# What helps an antibody bind a bacterial GIY-YIG protein?

The target, a bacterial GIY-YIG domain-containing protein: MENWFVYIIRCYDNSLYTGSTNNVIRRWNQHKRGEGAKYLKANMPKEMVYVEHCDSRSFACKREYEIKQFSKKKKEALIRFNNA

The starting antibody Fv: VH: QVQLVESGGGVVRPGRSLRLSCAASGFTLSSHAMNWVRQAPGKGLEWVAYIYDKTGNTYYRDSVKGRFTISRDDSKNTLYLQMNSLRTEDTAVYYCARVPYWDEDDEYDTDEMDVWGLGTTVTVSS VL: DIVMTQSPLSLSVTPGEPASISCRSSQSVRLPGGPTLLDWYLQKPGHSPQLLIYLLSNRYSGVPDRFSGSGSGTEYTLKISRVEAEDVGVYYCMQDLRFPFTFGQGTKLEIK

The predicted pose of the binder on its target:
């Protein structure tokens, strides 16, 4: 199956972390348990605030890269529109 | 038969220490995340501590952080809670509780507690 | 911390009748895209707690299908379609979205 997702996690210091996964529940719980990305080991994850479906790993990687290039302001706008 | 049996509870004065044990049988303890949960007399359930099987990372409720230490001994298939500087508000029945094993193909991989021990009573009084 | 608030705190039910227990969270315990990390436990008199429901609506192995969980937003409901004598005890909701894990205060179910 080629269901992939791009996500954004808000940390307790209000910073934002962008990643991708094929299993959102597992990946969130890995980050919660300190098994995830180096950034989230140092900056405790508070909340997953955005999830976007992608049709393949390749699309998810490209989208993740694109979102990582956004300023924090643009990421916040993305989060607000998705939740609106 | 999957079972968890706690021991090491007792009556102690404030400021003293106790070490609780939780013996697992019927499964490999080191393959599961584990919790301690307590219940004060006549009160509800309160989460205390968690140890993650894959990394050994530990997490605590704020009121016990720095005083309590969760750990395990894989060779004895046993979970521990070292409780130092005990206070009267630590008086409770203490349960150990297992998180289910989820393999890499499972969709969920969540932290619900599927098997609970019988409980051991800790009374902290002057 | 995410505060879990249950209502009612006590419930008295005639055998064979339905029962409904509510749980409310102070913040969402839901991941974007739908999954809600909310569990339900039953503690029968004189016993340890036992898992009933995980991920909002999934019955744990061996739990009768008269138990069901649902919810939306920050409001969650455990329903028992036909209460039996063995259902007596205290019911707790819990969130496992993030540490610290937090329980509701409990709802005591009794038979009339």
């Amino acid at each position: 199956m080629e269901n992939w997702f791009v996500y954004i996690i808000r940390c307790y210091d209000n910073s934002l972390y962008t990643g991708s996964t094929n299993n959102v529940i597992r990946r969130w719980n890995q980050h919660k348990r300190g098994e995830g990305a180096k950034y989230l080991k140092a900056n405790m994850p508070k909340e997953m605030v955005y999830v976007e479906h992608c049709d393949s790993r390749s699309f998810a990687c490209k989208r993740e890269y694109e979102i990582k290039q956004f300023s924090k302001k643009k990421k916040e706008a993305l989060i607000r529109f998705n939740n609106a | 038969q999957v079972q968890l049996v706690e021991s090491g509870g007792g009556v102690v004065r404030p400021g003293r220490s106790l070490r609780l044990s939780c013996a697992a049988s019927g499964f490999t303890l080191s393959s599961h995340a584990m919790n301690w949960v307590r219940q004060a007399p006549g009160k509800g359930l309160e989460w205390v501590a968690y140890i993650y099987d894959k990394t050994g990372n530990t997490y605590y409720r704020d009121s016990v952080k720095g005083r309590f230490t969760i750990s395990r001994d894989d060779s004895k298939n046993t979970l521990y809670l070292q409780m130092n500087s005990l206070r009267t508000e630590d008086t409770a029945v203490y349960y150990c509780a297992r998180v289910p094993y989820w393999d890499e193909d499972d969709e969920y991989d969540t932290d619900e507690m599927d098997v609970w021990g019988l409980g051991t009573t800790v009374t902290v009084s002057s | 911390d995410i505060v879990m608030t249950q209502s009612p705190l006590s419930l008295s039910v005639t055998p064979g009748e339905p029962a409904s227990i509510s749980c409310r969270s102070s913040q969402s315990v839901r991941l974007p895209g739908g999954p809600t990390l909310l569990d339900w436990y039953l503690q029968k008199p004189g016993h340890s707690p036992q898992l009933l429901i995980y991920l909002l609506s999934n019955r744990y192995s061996g739990v009768p299908d008269r138990f069901s969980g649902s919810g939306s937003g920050t409001e969650y409901t455990l329903k028992i379609s036909r209460v039996e004598a063995e259902d007596v005890g205290v019911y707790y909701c819990m969130q496992d979205l993030r540490f610290p894990f937090t329980f509701g205060q409990g709802t005591k179910l009794e038979i009339k």

HC and LC mark the antibody's heavy and light chains, each numbered sequentially. Residues without a chain label belong to the target.

The site centers on a helix bearing hydrophobic I25 and W28 and positively charged R26, K32 and R33. Initially, HC aspartates pair with those charges, HC tyrosines surround R33, and LC loops cover I25, W28 and a neighboring strand. Every structure and binding outcome here is computed, and none is measured.

## 1. HC 104, HC 107 and LC 99

Would a design with E to T at HC position 104, E to H at HC position 107 and F to E at LC position 99 beat the start? Probably not; it is predicted to fall far short.

Originally, the two HC backbones hydrogen-bond to R26 and N23, and LC F99 rests against K32. The edited antibody cannot be placed reliably, leaving the cause unclear.

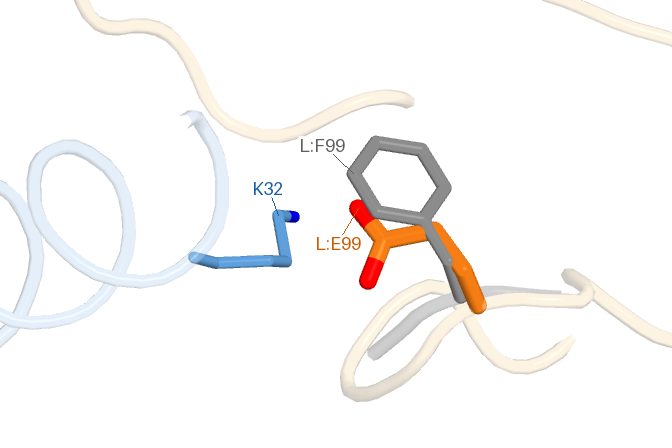
F (gray) to E (orange) at LC position 99, overlaid on the earlier pose, with target K32 in blue. Only one of the repeated predictions is pictured each time, with dashes for its possible hydrogen bonds; some don't hold up in repeat predictions, and the text doesn't count them.

## 2. HC 106

Is D to S at HC position 106 an upgrade? Yes, a predicted upgrade, and it is kept.

This CDR-H3 residue's backbone hydrogen bond moves from R26 to N23, while LC L31 gains V24 and LC P32 leaves Y50. A small, neutral serine may let the acidic loop settle differently.

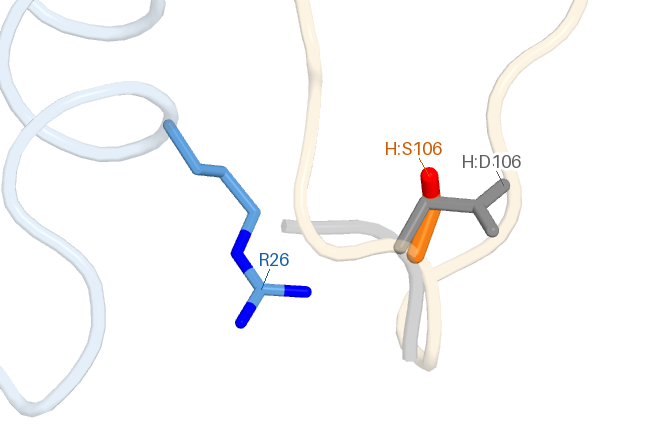
D to S at HC position 106, with R26.

## 3. HC 52

Does Y to E at HC position 52 weaken the hold on the target? Yes, the predicted hold is greatly reduced.

The CDR-H2 tyrosine lies against R33 and E35, hydrogen-bonding to the latter. No dependable pose emerges for glutamate, which lacks the ring and may repel E35.

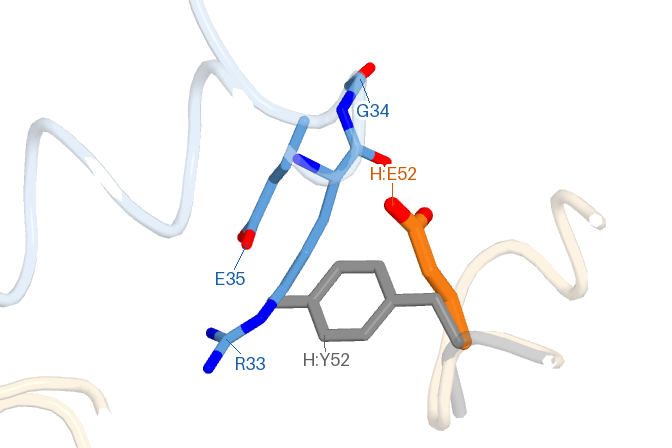
Y to E at HC position 52, overlaid on the earlier pose, with R33, G34 and E35.

## 4. HC 101, HC 109 and LC 35

Suppose we change Y to D at HC position 101, D to E at HC position 109 and P to A at LC position 35. Would binding improve? No, the prediction is a wash, and none is kept.

HC 101 makes no lasting contact either way, and LC 35 still touches I25. HC E109 retains the R33 salt bridge but approaches negative E35. Gains and losses elsewhere may cancel.

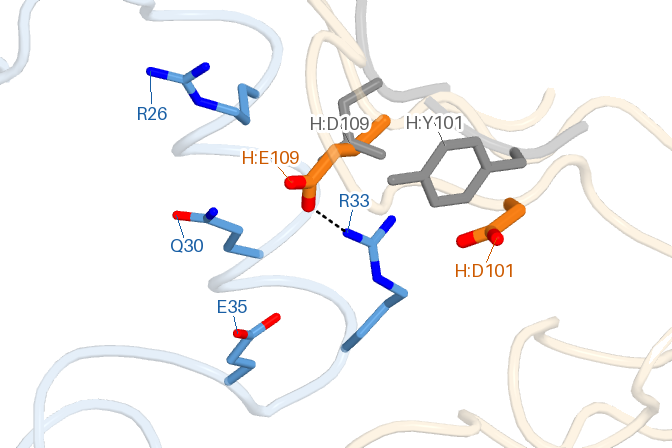
D to E at HC position 109 and Y to D at HC position 101, with R26, Q30, R33 and E35.

## 5. HC 108, HC 110 and LC 32

Would Y to D at HC position 108, T to S at HC position 110 and P to L at LC position 32 beat the best design so far? Probably not; modelled binding is weaker.

The antibody adopts another pose. Both HC residues trade glancing contact with the helix for positions near K73, and LC 32 leaves M48, V49 and V51 for a backbone hydrogen bond to N82.

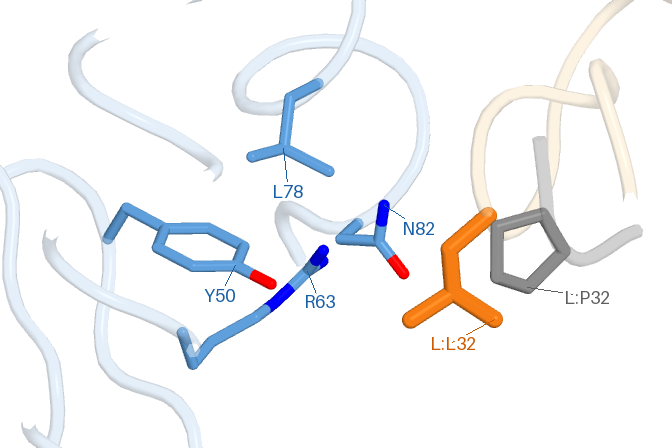
P to L at LC position 32, the old binder overlaid on the new pose, with Y50, R63, L78 and N82.

## 6. HC 29, HC 112 and LC 33

Is combining L to F at HC position 29, E to A at HC position 112 and G to L at LC position 33 an upgrade? Yes, a large predicted upgrade, and all three carry forward.

None of the old residues touches the target steadily, nor do the HC replacements. LC L33, in CDR-L1, now reaches F5, V51 and E52, while LC L37 and LC L55 close around I25. Added hydrophobic burial plausibly helps, though no edit is tested alone.

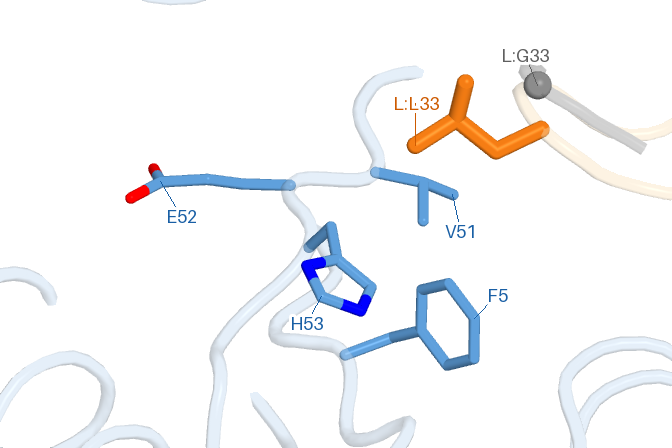
G to L at LC position 33, with F5, V51, E52 and H53.

## 7. LC 97

Does L to M at LC position 97 loosen the hold? No, the computed hold is about the same, and leucine stays.

Both residues lean on W28 from CDR-L3 and hydrogen-bond to it through their backbone, so either hydrophobic side chain seems adequate.

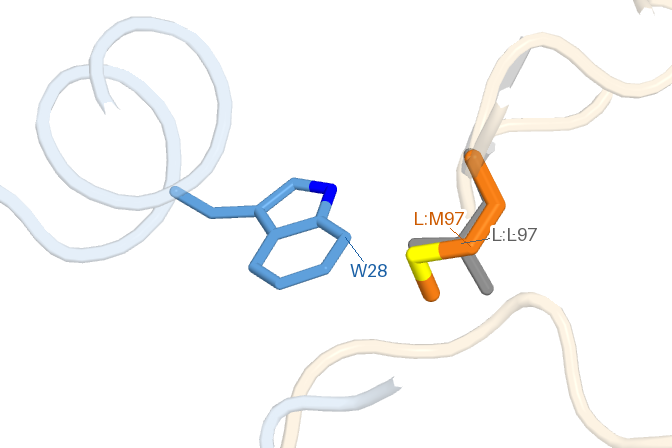
L to M at LC position 97, with W28.

## 8. HC 109 and LC 96

Suppose we change D to E at HC position 109 and D to S at LC position 96. Would that be an upgrade? No, a predicted downgrade.

HC 109 keeps its contacts and adds a salt bridge to R26, and LC 96 keeps its backbone bond to K32. R26 switches backbone partners from HC S106 to HC D103. These contacts do not explain the decline.

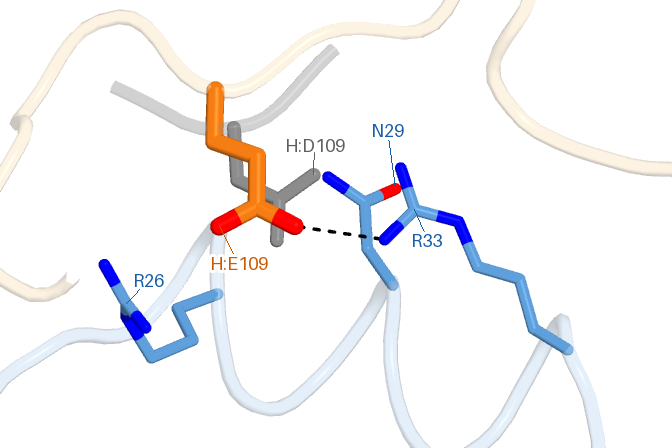
D to E at HC position 109, with R26, N29 and R33.

## 9. HC 57, HC 59 and HC 109

Would an HC with N to T at position 57, Y to Q at position 59 and D to W at position 109 beat the best design so far? Probably not; predicted binding is far worse.

HC 57 and HC 59 give up hydrogen bonds to the target's backbone, although HC T57 finds E35. HC W109 lies against I25 and R26 but cannot replace aspartate's salt bridge to R33. Together, the edits probably unravel the polar network around that arginine.

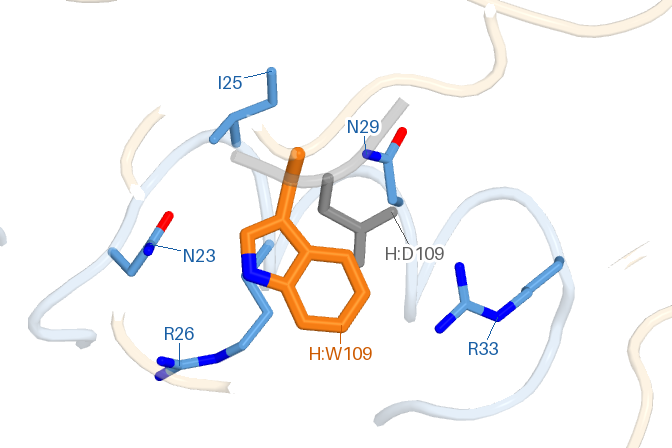
D to W at HC position 109, with N23, I25, R26, N29 and R33.

## 10. HC 101, HC 106 and LC 32

Is combining Y to E at HC position 101, S to D at HC position 106 and P to L at LC position 32 an upgrade? No, a steep predicted downgrade.

HC 101 still lacks a steady partner. HC 106 loses a backbone bond, here to R26, and only grazes N23. LC 32 shifts from M48 toward V49 and Y50, and LC L33 loses E52. Undoing the helpful serine and removing a loop-stiffening proline may both contribute.

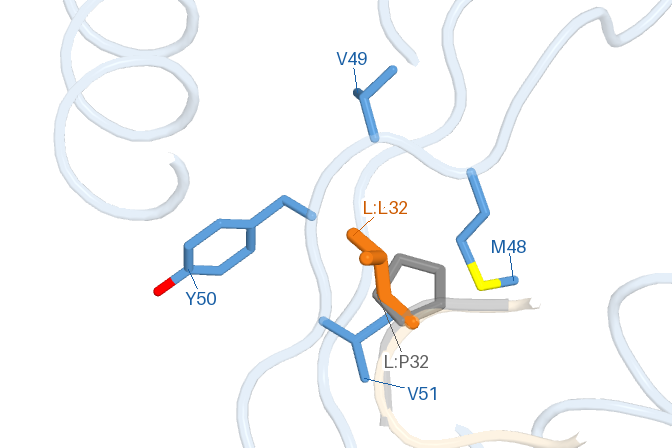
P to L at LC position 32, with M48, V49, Y50 and V51.

## 11. HC 53 and LC 96

Do D to Y at HC position 53 and D to N at LC position 96 reduce the hold? No, the modelled hold becomes firmer, and both are kept.

HC 53 has no stable contact before or after, and LC 96 keeps its backbone bond to K32. Two negative charges disappear, but the contacts offer no clear reason for the gain.

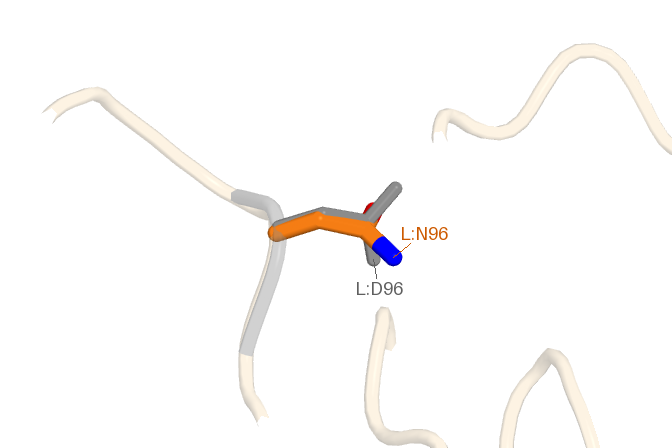
D to N at LC position 96, with no target residue near enough to draw.

## 12. HC 54, HC 57 and LC 97

Suppose we change K to H at HC position 54, N to T at HC position 57 and L to M at LC position 97. Would binding benefit? No, it is a computed downgrade.

HC 54 loses its salt bridge to E35, HC 57 its bond to the R33 backbone, and HC Y52 its bond to E35, though HC T55 gains one. LC M97 keeps W28 and is neutral alone in design 7, which points toward the CDR-H2 edits.

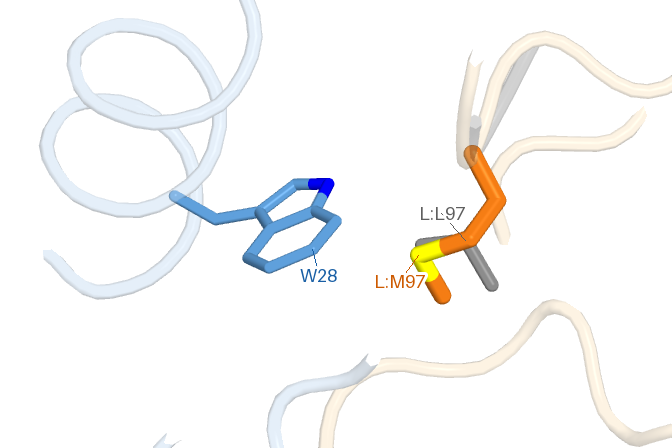
L to M at LC position 97, with W28.

## 13. LC 55

Would L to E at LC position 55 beat the best design so far? Probably not; it is expected to bind far more weakly.

The CDR-L2 leucine nestles against I25, whereas glutamate hardly reaches it. A charged group likely makes a poor cover for this hydrophobic spot.

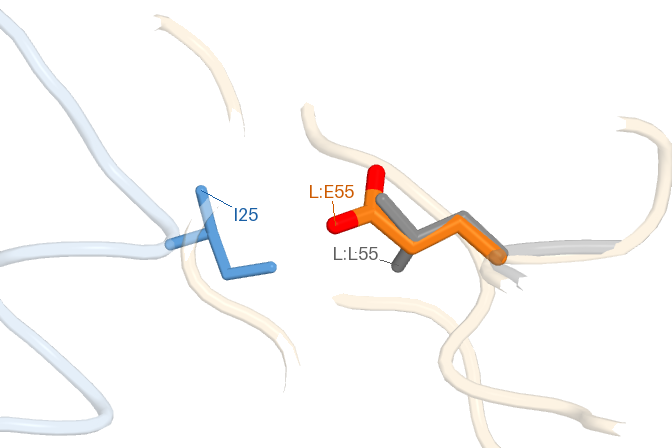
L to E at LC position 55, with I25.

## 14. LC 37

Is L to Y at LC position 37 an upgrade? No, a large predicted downgrade.

This CDR-L1 position trades packing against I25 for a hydrogen bond to N29, and contacts with N23, R26 and E52 vanish elsewhere. The bulkier ring may displace neighboring loops.

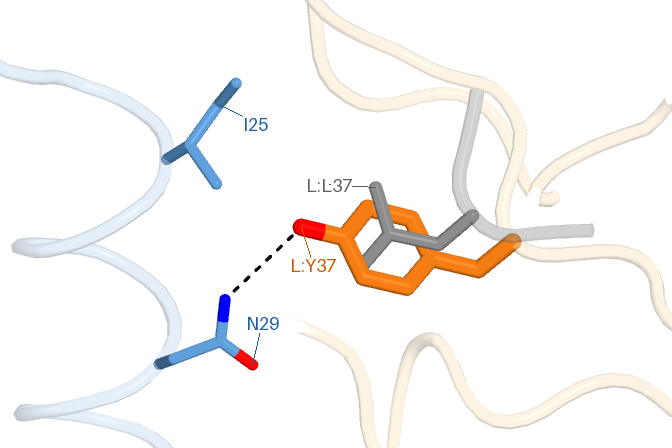
L to Y at LC position 37, with I25 and N29.

## 15. HC 52 and LC 101

Do Y to R at HC position 52 and F to D at LC position 101 weaken the hold? No, the predicted hold is essentially unchanged, and neither is kept.

HC R52 preserves tyrosine's packing and takes over HC K54's salt bridge to E35, but sits near positive R33. LC 101 exchanges packing against K32 for a salt bridge. Benefits and costs may balance.

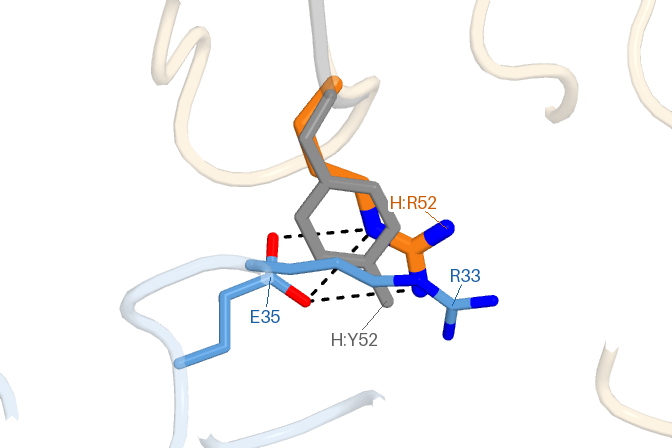
Y to R at HC position 52, with R33 and E35.

## What does this target want from a binder?

The best overall is design 11, which includes the edits of designs 2 and 6: VH: QVQLVESGGGVVRPGRSLRLSCAASGFTFSSHAMNWVRQAPGKGLEWVAYIYYKTGNTYYRDSVKGRFTISRDDSKNTLYLQMNSLRTEDTAVYYCARVPYWDEDSEYDTDAMDVWGLGTTVTVSS VL: DIVMTQSPLSLSVTPGEPASISCRSSQSVRLPLGPTLLDWYLQKPGHSPQLLIYLLSNRYSGVPDRFSGSGSGTEYTLKISRVEAEDVGVYYCMQNLRFPFTFGQGTKLEIK

Its interface is confidently modelled, and its predicted binding far exceeds the start's.

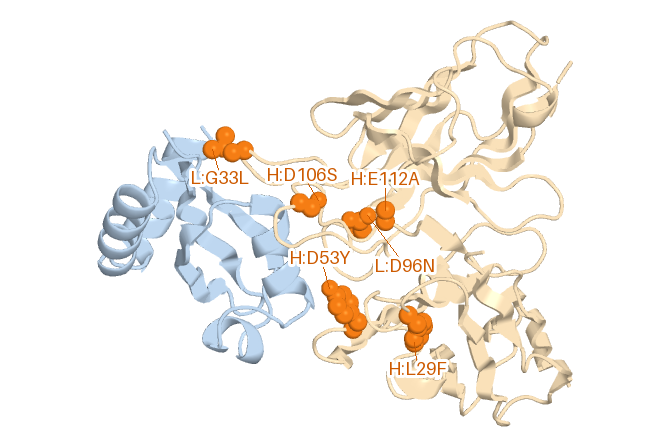
The final complex, with the target pale blue, the binder pale orange and changed side chains as orange spheres.

The predictions favor hydrophobic cover from the LC: leucines at 37 and 55 against I25, leucine or methionine at 97 against W28, and LC L31, LC P32 and LC L33 extending across the strands.

From the HC, they favor a polar network around K32, R33 and E35: tyrosines at 50, 52 and 59, lysine at 54, asparagine at 57, and aspartates at 109 and 111. Near N23, serine suits HC 106 better than aspartate.

They argue most directly against glutamate at HC 52 or LC 55 and tyrosine at LC 37. Leucine at LC 32, threonine at HC 57 and tryptophan at HC 109 also warrant caution, though each appears only alongside other edits.